# Nanobody mutations against thioredoxin

The target, thioredoxin: MGATKQTTDATFEQDVLKNDKPVLVDFWAPWCGPCKAVAPILDEIAQQYDGIEVIKLNTDENPMTSAKYGITGIPTLNVYVNGEVVKTLVGALPKPKLVRELQDYLA

The starting nanobody, numbered sequentially along its chain: DVQLVESGGGLVQPGGSLRLSCAASESTASGIFDAWYRQGPGEQRELVAVITRGGKTVYADSVKGRFTISRDNAKNMVYLLMSNLRPEDTAVYYCNRGPNSPWGQGTQVTVSS

Computed backbone of the complex, before any changes:
Amino acid sequence: MGATKQTTDATFEQDVLKNDKPVLVDFWAPWCGPCKAVAPILDEIAQQYDGIEVIKLNTDENPMTSAKYGITGIPTLNVYVNGEVVKTLVGALPKPKLVRELQDYLA
Amino acid sequence: DVQLVESGGGLVQPGGSLRLSCAASESTASGIFDAWYRQGPGEQRELVAVITRGGKTVYADSVKGRFTISRDNAKNMVYLLMSNLRPEDTAVYYCNRGPNSPWGQGTQVTVSS
Repeated sequence: MGATKQTTDATFEQDVLKNDKPVLVDFWAPWCGPCKAVAPILDEIAQQYDGIEVIKLNTDENPMTSAKYGITGIPTLNVYVNGEVVKTLVGALPKPKLVRELQDYLA
Repeated sequence: DVQLVESGGGLVQPGGSLRLSCAASESTASGIFDAWYRQGPGEQRELVAVITRGGKTVYADSVKGRFTISRDNAKNMVYLLMSNLRPEDTAVYYCNRGPNSPWGQGTQVTVSS
């Protein structure tokens, strides 16, 4: 139930912008070591908190969305509420800091 | 700081070709893609083409089959080969190369008979 989902350039509007809940989008790529380090932390957050959806976007396969939101470095985490970016976190953060930064959006 | 210089624009007749170049003053090692954008008269800047770090290319529908983005990492260059140009391709073209790349001045492409 707390597993992360994936989205694409084609599905981003429905999965993220039209989502009823806050959505944490993880912009990542397979070659990105720090992205891989943050992934299990995001899995834990998705399992522990029902108030936010955690969705991943592979920037190698889906560059149109990355370019639209100005994502030039990864990992980048954007929080979307009602289709708008309300928070941006750049870099791989340890879990306590990440939870602290996201607390307004967690259940 | 990275400085981006777009070049290769000009006046061309419909059906013609141009190759745009994007040079950076230093290597940009941490970017996730290189891209070309354009801004026509009275319009917002729009994405034209992207090449990912992994080499995948994606194009706006309006340019598919006519434009080709490519990259030469040894020369730190990104190119946009534009073929079969149309008047609606008239715009200032800009590149973006990696994180914290400021917008350059762009290069004007004018397609008119």

All structures and binding effects described here are computed predictions, and none has been measured.

## 1. G54V/N100R

Problem: The starting nanobody, the first parent, has no reliable placement on the target. What follows from G54V in CDR2 together with N100R in CDR3?

Solution: The predicted stability of the complex is essentially unchanged, and the parent stays. The placement remains uncertain, so neither new side chain can be assigned a partner.

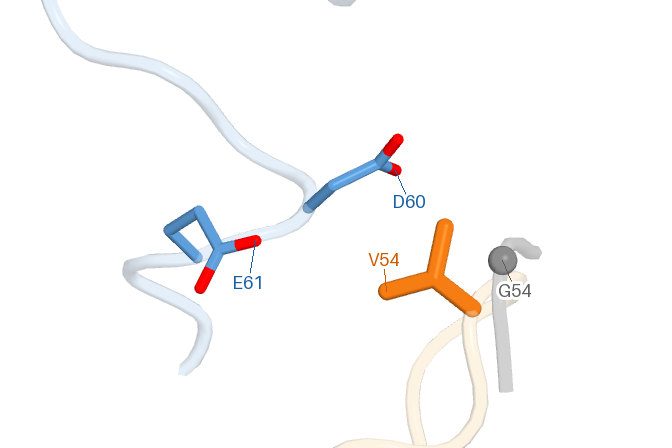
G54V near target D60 and E61, with the old side chain gray, the new one orange and target residues blue. Only one of the repeated predictions is pictured each time, with dashes for its possible hydrogen bonds; the text follows the consensus of the predictions, so the two can differ.

## 2. I32K/F33V

Problem: Binder I32 and F33 are hydrophobic CDR1 residues with no established contacts. How does I32K/F33V compare with the parent?

Solution: The pair is predicted to destabilize the complex and is dropped. Adding a charge and removing a ring makes the loop less hydrophobic, but without a dependable pose, contacts cannot explain the result.

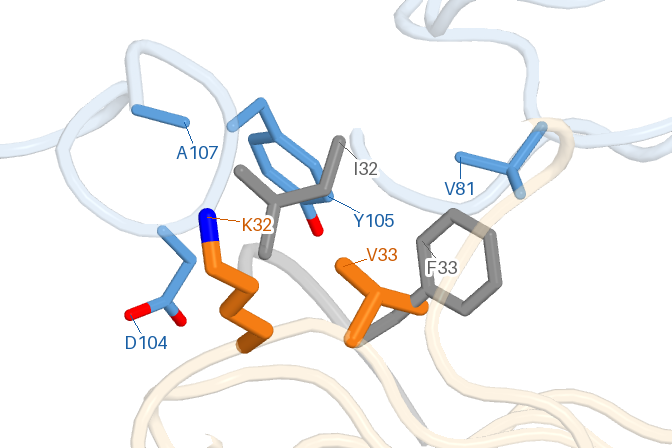
I32K/F33V near target V81, D104, Y105 and A107, with the old binder laid onto the new pose.

## 3. I32L/G54V

Problem: With the parent's contacts still undefined, what does I32L in CDR1 do alongside G54V in CDR2?

Solution: The prediction hardly moves, and the parent is retained. Reshaping one aliphatic side chain and adding another leaves the binding mode unresolved.

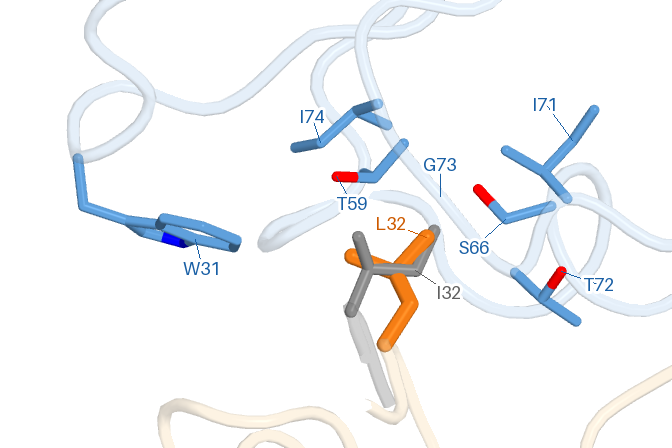
I32L among target W31, T59, S66 and I71 to I74.

## 4. V58G

Problem: Binder V58, in CDR2, likewise has no known partner. What is the effect of removing its side chain with V58G?

Solution: V58G is predicted to stabilize the complex greatly and becomes the parent. A credible pose emerges, with G58 just brushing target P63 and M64. Such light contact suggests that the gain comes from clearance or backbone freedom, which may let CDR2 settle against this helix.

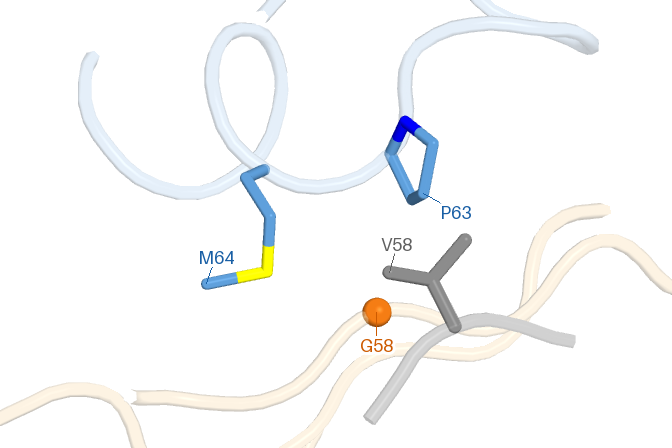
V58G beside target P63 and M64.

## 5. P99I

Problem: Binder P99, in CDR3, rests against target G70 in a loop. How does P99I fare?

Solution: The mutation is predicted to destabilize the complex and is discarded. I99 leaves G70 and only grazes target T72. Proline's compact ring probably fits the exposed backbone of a glycine, and its rigidity may also help hold CDR3 in place.

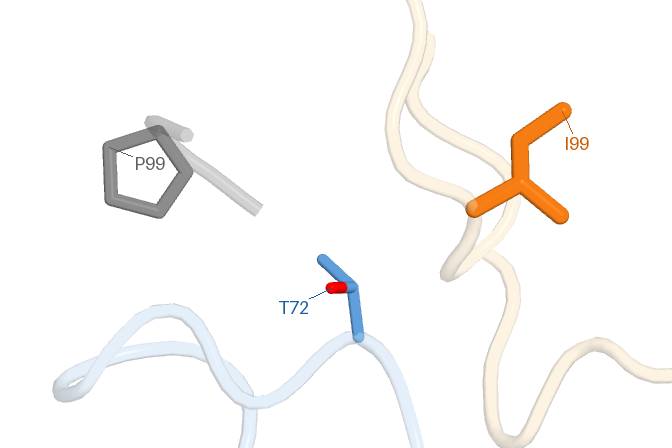
P99I near target T72, with the old binder laid onto the new pose.

## 6. G31L/G54V

Problem: Binder G31, in CDR1, has no consistent partner, while the backbone of G54, in CDR2, hydrogen-bonds to target D60. What does G31L/G54V do?

Solution: Together they are predicted to stabilize the complex, and this variant takes over as parent. L31 lightly touches target W31, and V54 trades the hydrogen bond for packing against D60. Added nonpolar contact may be responsible, though neither mutation can be credited alone. The earlier variants containing G54V lacked a settled pose, so they say little about its role here.

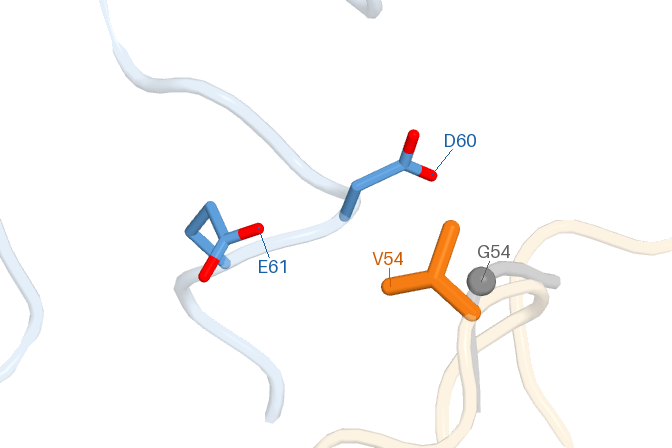
G54V next to target D60 and E61.

## 7. R53K/K56S

Problem: In CDR2, binder R53 lies against target W31, while K56 contacts target E61 and P63 and forms a salt bridge with E61. What is expected of R53K/K56S?

Solution: The pair is predicted to destabilize the complex severely, so the parent stands. K53 still meets W31, but S56 replaces the bridge and packing with a hydrogen bond to the backbone of target D60. Binder T52 loses its own bond to that backbone, and binder I32 loses target T59. Serine is probably too short to stand in for lysine, and lysine lacks arginine's flat group for stacking on tryptophan; either could matter.

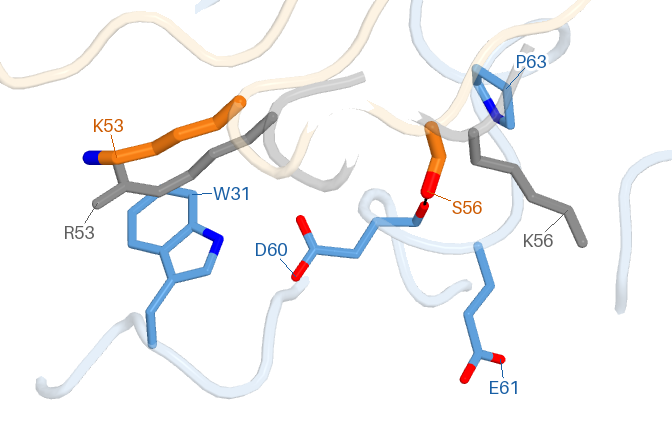
R53K/K56S with target W31, D60, E61 and P63.

## 8. I32L/F33K

Problem: In CDR1, binder I32 nestles among target W31, T59, T72 and I74, and F33 covers target S66 and A67. How does I32L/F33K affect the complex?

Solution: Strong destabilization is predicted, and the variant is set aside. L32 exchanges T59 for target I71. K33 still reaches S66 and A67 and hydrogen-bonds to the I71 backbone. That bond may not repay the cost of partly burying a charge where a ring sat, although the leucine could share the blame.

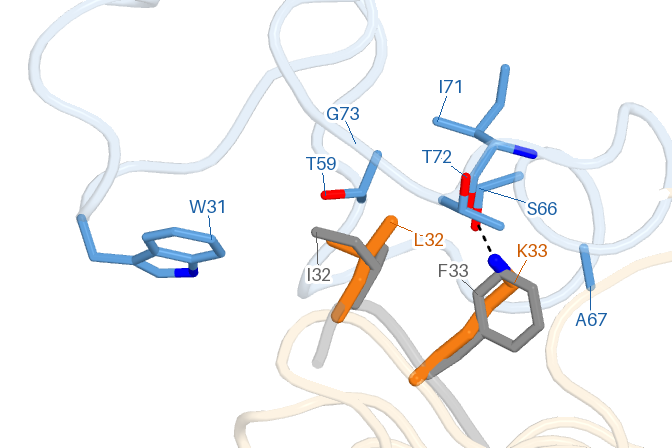
I32L/F33K amid target W31, T59, S66, A67 and I71 to G73.

## 9. V50T/P99I

Problem: Binder V50, in CDR2, sits against target P63, M64 and A67, and P99 against target G70. What comes of V50T/P99I?

Solution: This combination is predicted to destabilize the complex and is not kept. T50 loses M64 but hydrogen-bonds to the P63 backbone, binder Y37 gains a bond to the A67 backbone, and I99 merely skims target G70 and T72. P99I was already unfavorable alone, so threonine's effect is unclear; the new bonds do not rescue the pair.

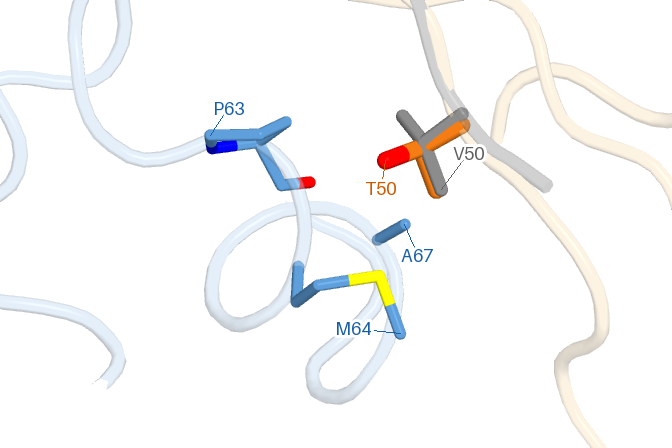
V50T facing target P63, M64 and A67.

## 10. I32Q

Problem: Binder I32 occupies the patch formed by target W31, T59, T72 and I74. What happens when I32Q puts an amide there?

Solution: On its own, I32Q is predicted to destabilize the complex sharply, and the parent remains. Q32 keeps W31, T72 and I74 and hydrogen-bonds to T59, while binder F33 picks up T72. The site seems to need a hydrophobic occupant, since one hydrogen bond is unlikely to offset stripping water from an amide.

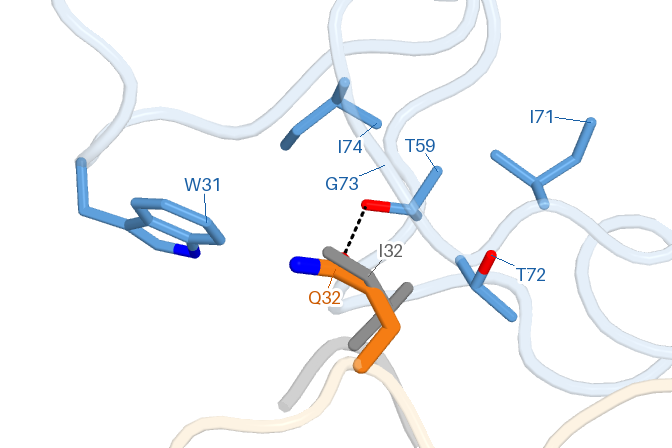
I32Q surrounded by target W31, T59 and I71 to I74.

## 11. I32L/K56S

Problem: Binder I32 touches target W31, T59, T72 and I74, while binder K56 lies along target P63 and pairs with E61. Where does I32L/K56S stand?

Solution: It is predicted to destabilize the complex and goes no further. L32 again swaps T59 for target I71, and S56 again bonds to the target D60 backbone in place of lysine's contacts. The penalty is smaller than in variants 7 and 8, hinting that R53K and F33K carry costs of their own, though neither is tested alone.

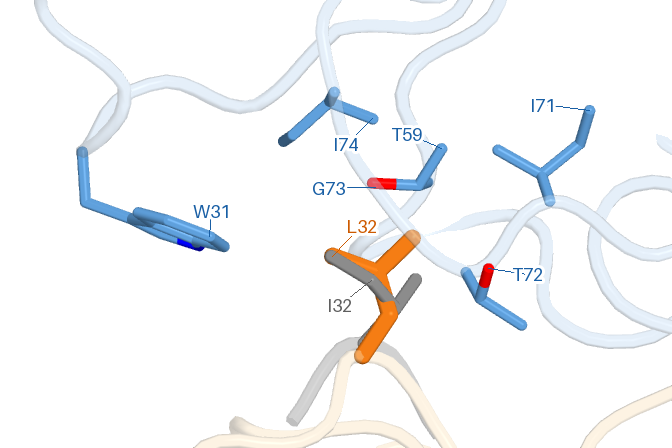
I32L with target W31, T59 and I71 to I74.

## 12. G58R/P99I

Problem: Binder G58 makes faint contact with target P63 and M64, and binder P99 leans on target G70. What does G58R/P99I yield?

Solution: The complex is predicted to be greatly destabilized, so both mutations are abandoned. No trustworthy pose survives. P99I retained a pose in its other variants, which points toward the arginine. As with the original valine, a side chain at binder position 58 may crowd the target helix.

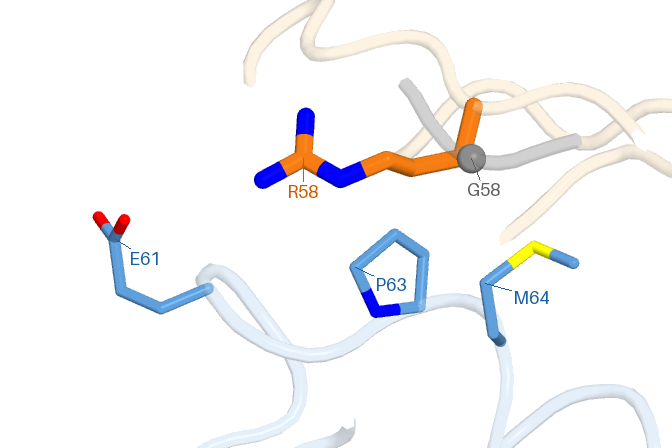
G58R near target E61, P63 and M64.

## 13. T52P

Problem: Binder T52, in CDR2, hydrogen-bonds to the backbone of target D60 and fits against D60 and P63. What is the consequence of T52P?

Solution: Proline here is predicted to destabilize the complex markedly and is rejected. P52 keeps only P63. Binder K56 gains a backbone-to-backbone bond with D60, but binder V54 loses D60 and binder I32 loses target T59. Proline cannot donate a hydrogen bond, and its ring probably distorts the loop as well.

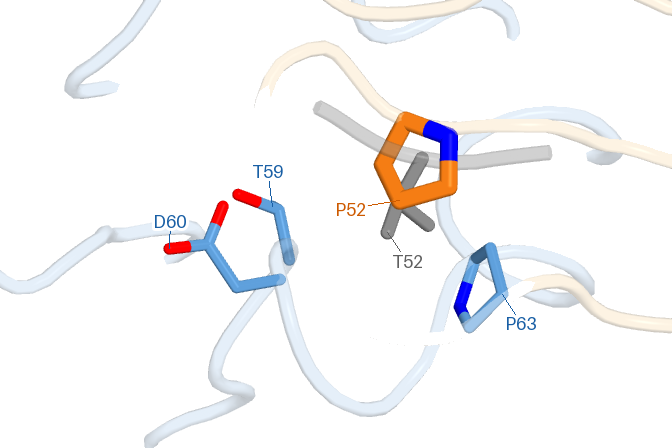
T52P beside target T59, D60 and P63.

## 14. F33L/V50I

Problem: Binder F33 meets target S66 and A67, and binder V50 meets P63, M64 and A67 on the same helix. How does F33L/V50I perform?

Solution: Although both positions stay hydrophobic, the prediction is a large destabilization, and the parent is kept. L33 has no lasting target contact, and I50 loses M64. Shape apparently matters: leucine may lack the ring's reach, while isoleucine may fit less snugly than valine. Their separate costs are unknown.

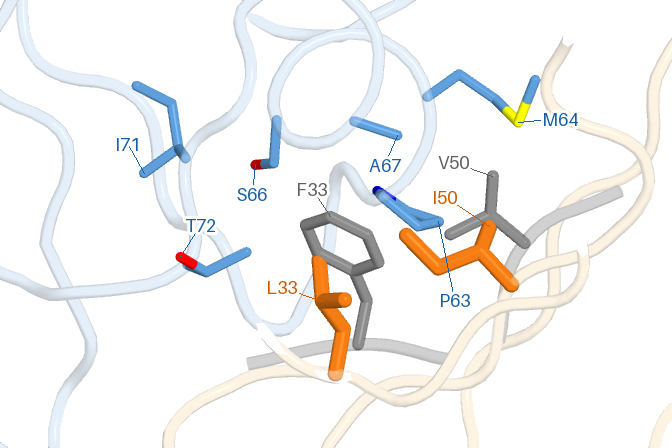
F33L/V50I against target P63, M64, S66, A67, I71 and T72.

## 15. T52A/T57A

Problem: In CDR2, binder T52 bonds to the target D60 backbone and contacts D60 and P63, whereas T57 only grazes P63. What does T52A/T57A change?

Solution: The two alanines are predicted to destabilize the complex and are not carried forward. A52 preserves the packing but loses the hydrogen bond, A57 still grazes P63, and binder K56 gains a bond to the target E61 backbone. The missing hydroxyl at 52 is a plausible cause, consistent with T52P, although T57A may contribute.

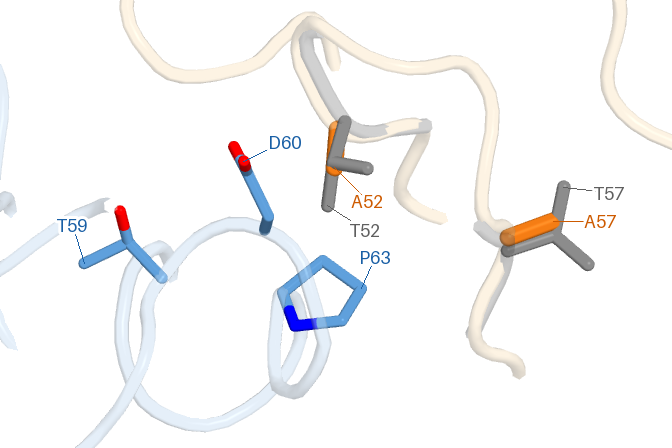
T52A/T57A near target T59, D60 and P63.

## 16. V50Y

Problem: Binder V50 lies on the nonpolar surface of target P63, M64 and A67. What results from V50Y?

Solution: Tyrosine is predicted to destabilize the complex drastically, leaving the parent in place. The nanobody no longer has a well-defined position. The ring is probably too large for this space, in keeping with the smaller threonine and isoleucine both retaining a pose.

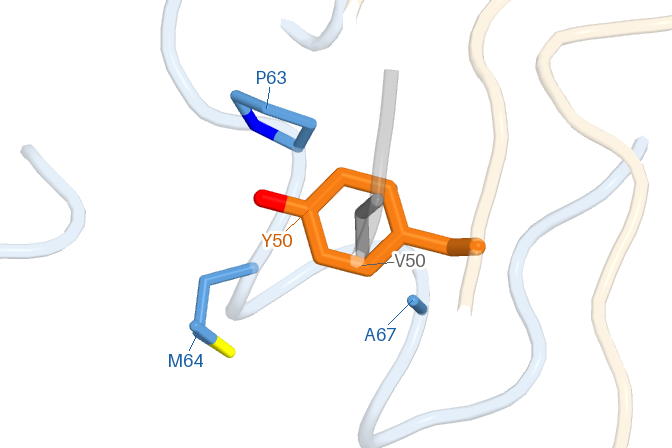
V50Y at target P63, M64 and A67.

## 17. D34V

Problem: Binder D34, in CDR1, makes no persistent contact with the target. What does removing its charge through D34V do?

Solution: Predicted stability stays about level, and the parent is unchanged. V34 also has no regular partner, which may explain the tolerance. Binder I32 gains target G73 and binder F33 gains target I71, without evident benefit.

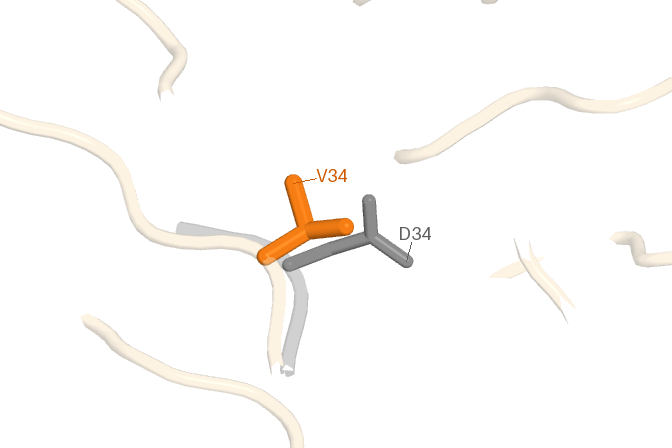
D34V, with no target residue close enough to be drawn.

## 18. N100R/S101Q

Problem: Binder N100 and S101, in CDR3, form no steady contacts with the target. How does N100R/S101Q compare?

Solution: The pair is predicted to stabilize the complex and becomes the parent. R100 brushes target Y69 and G70, and Q101 brushes target T72. Longer polar side chains may extend the rim of the interface while staying hydrated, but these light contacts explain the gain only partly and do not single out either mutation. N100R made no apparent difference in variant 1, where the pose was unresolved.

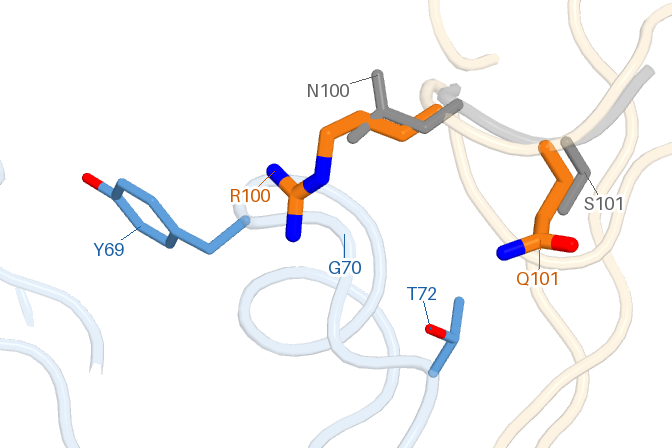
N100R/S101Q near target Y69, G70 and T72.

## What this target wants

The best design overall carries G31L/G54V/V58G/N100R/S101Q. It has a confidently modelled interface and is predicted to form a far more stable complex than the starting nanobody.

Its sequence: DVQLVESGGGLVQPGGSLRLSCAASESTASLIFDAWYRQGPGEQRELVAVITRVGKTGYADSVKGRFTISRDNAKNMVYLLMSNLRPEDTAVYYCNRGPRQPWGQGTQVTVSS

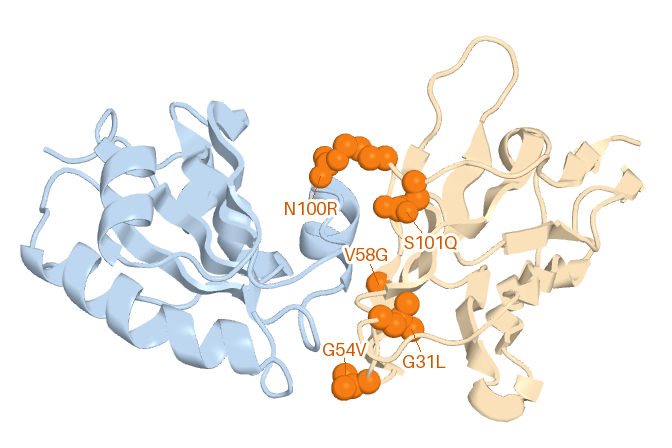
The final complex, with the target pale blue, the binder pale orange and side chains that differ from the start as orange spheres.

The predictions favor a close, largely nonpolar fit to the target helix spanning P63 to A67. On the binder, that means glycine at 58, a compact valine at 50 and an aromatic ring at 33. Framework L47, never varied, also contacts target M64 and A67.

At the neighboring target loops, they favor a hydrophobic isoleucine at binder position 32, among target W31, T59, I71, T72 and I74, and a threonine at 52 to bond with the target D60 backbone. Binder P99 suits target G70. With less certainty, they favor binder R53 against target W31, V54 against D60, and K56 along E61 and P63, although that lysine's salt bridge is not seen in the final model. Binder L31, R100 and Q101 are supported only as members of pairs.

The predictions argue against bulk at binder positions 50 and 58, a polar residue at 32, proline at 52 and isoleucine at 99. Throughout, a new hydrogen bond is a poor substitute for well-fitted packing.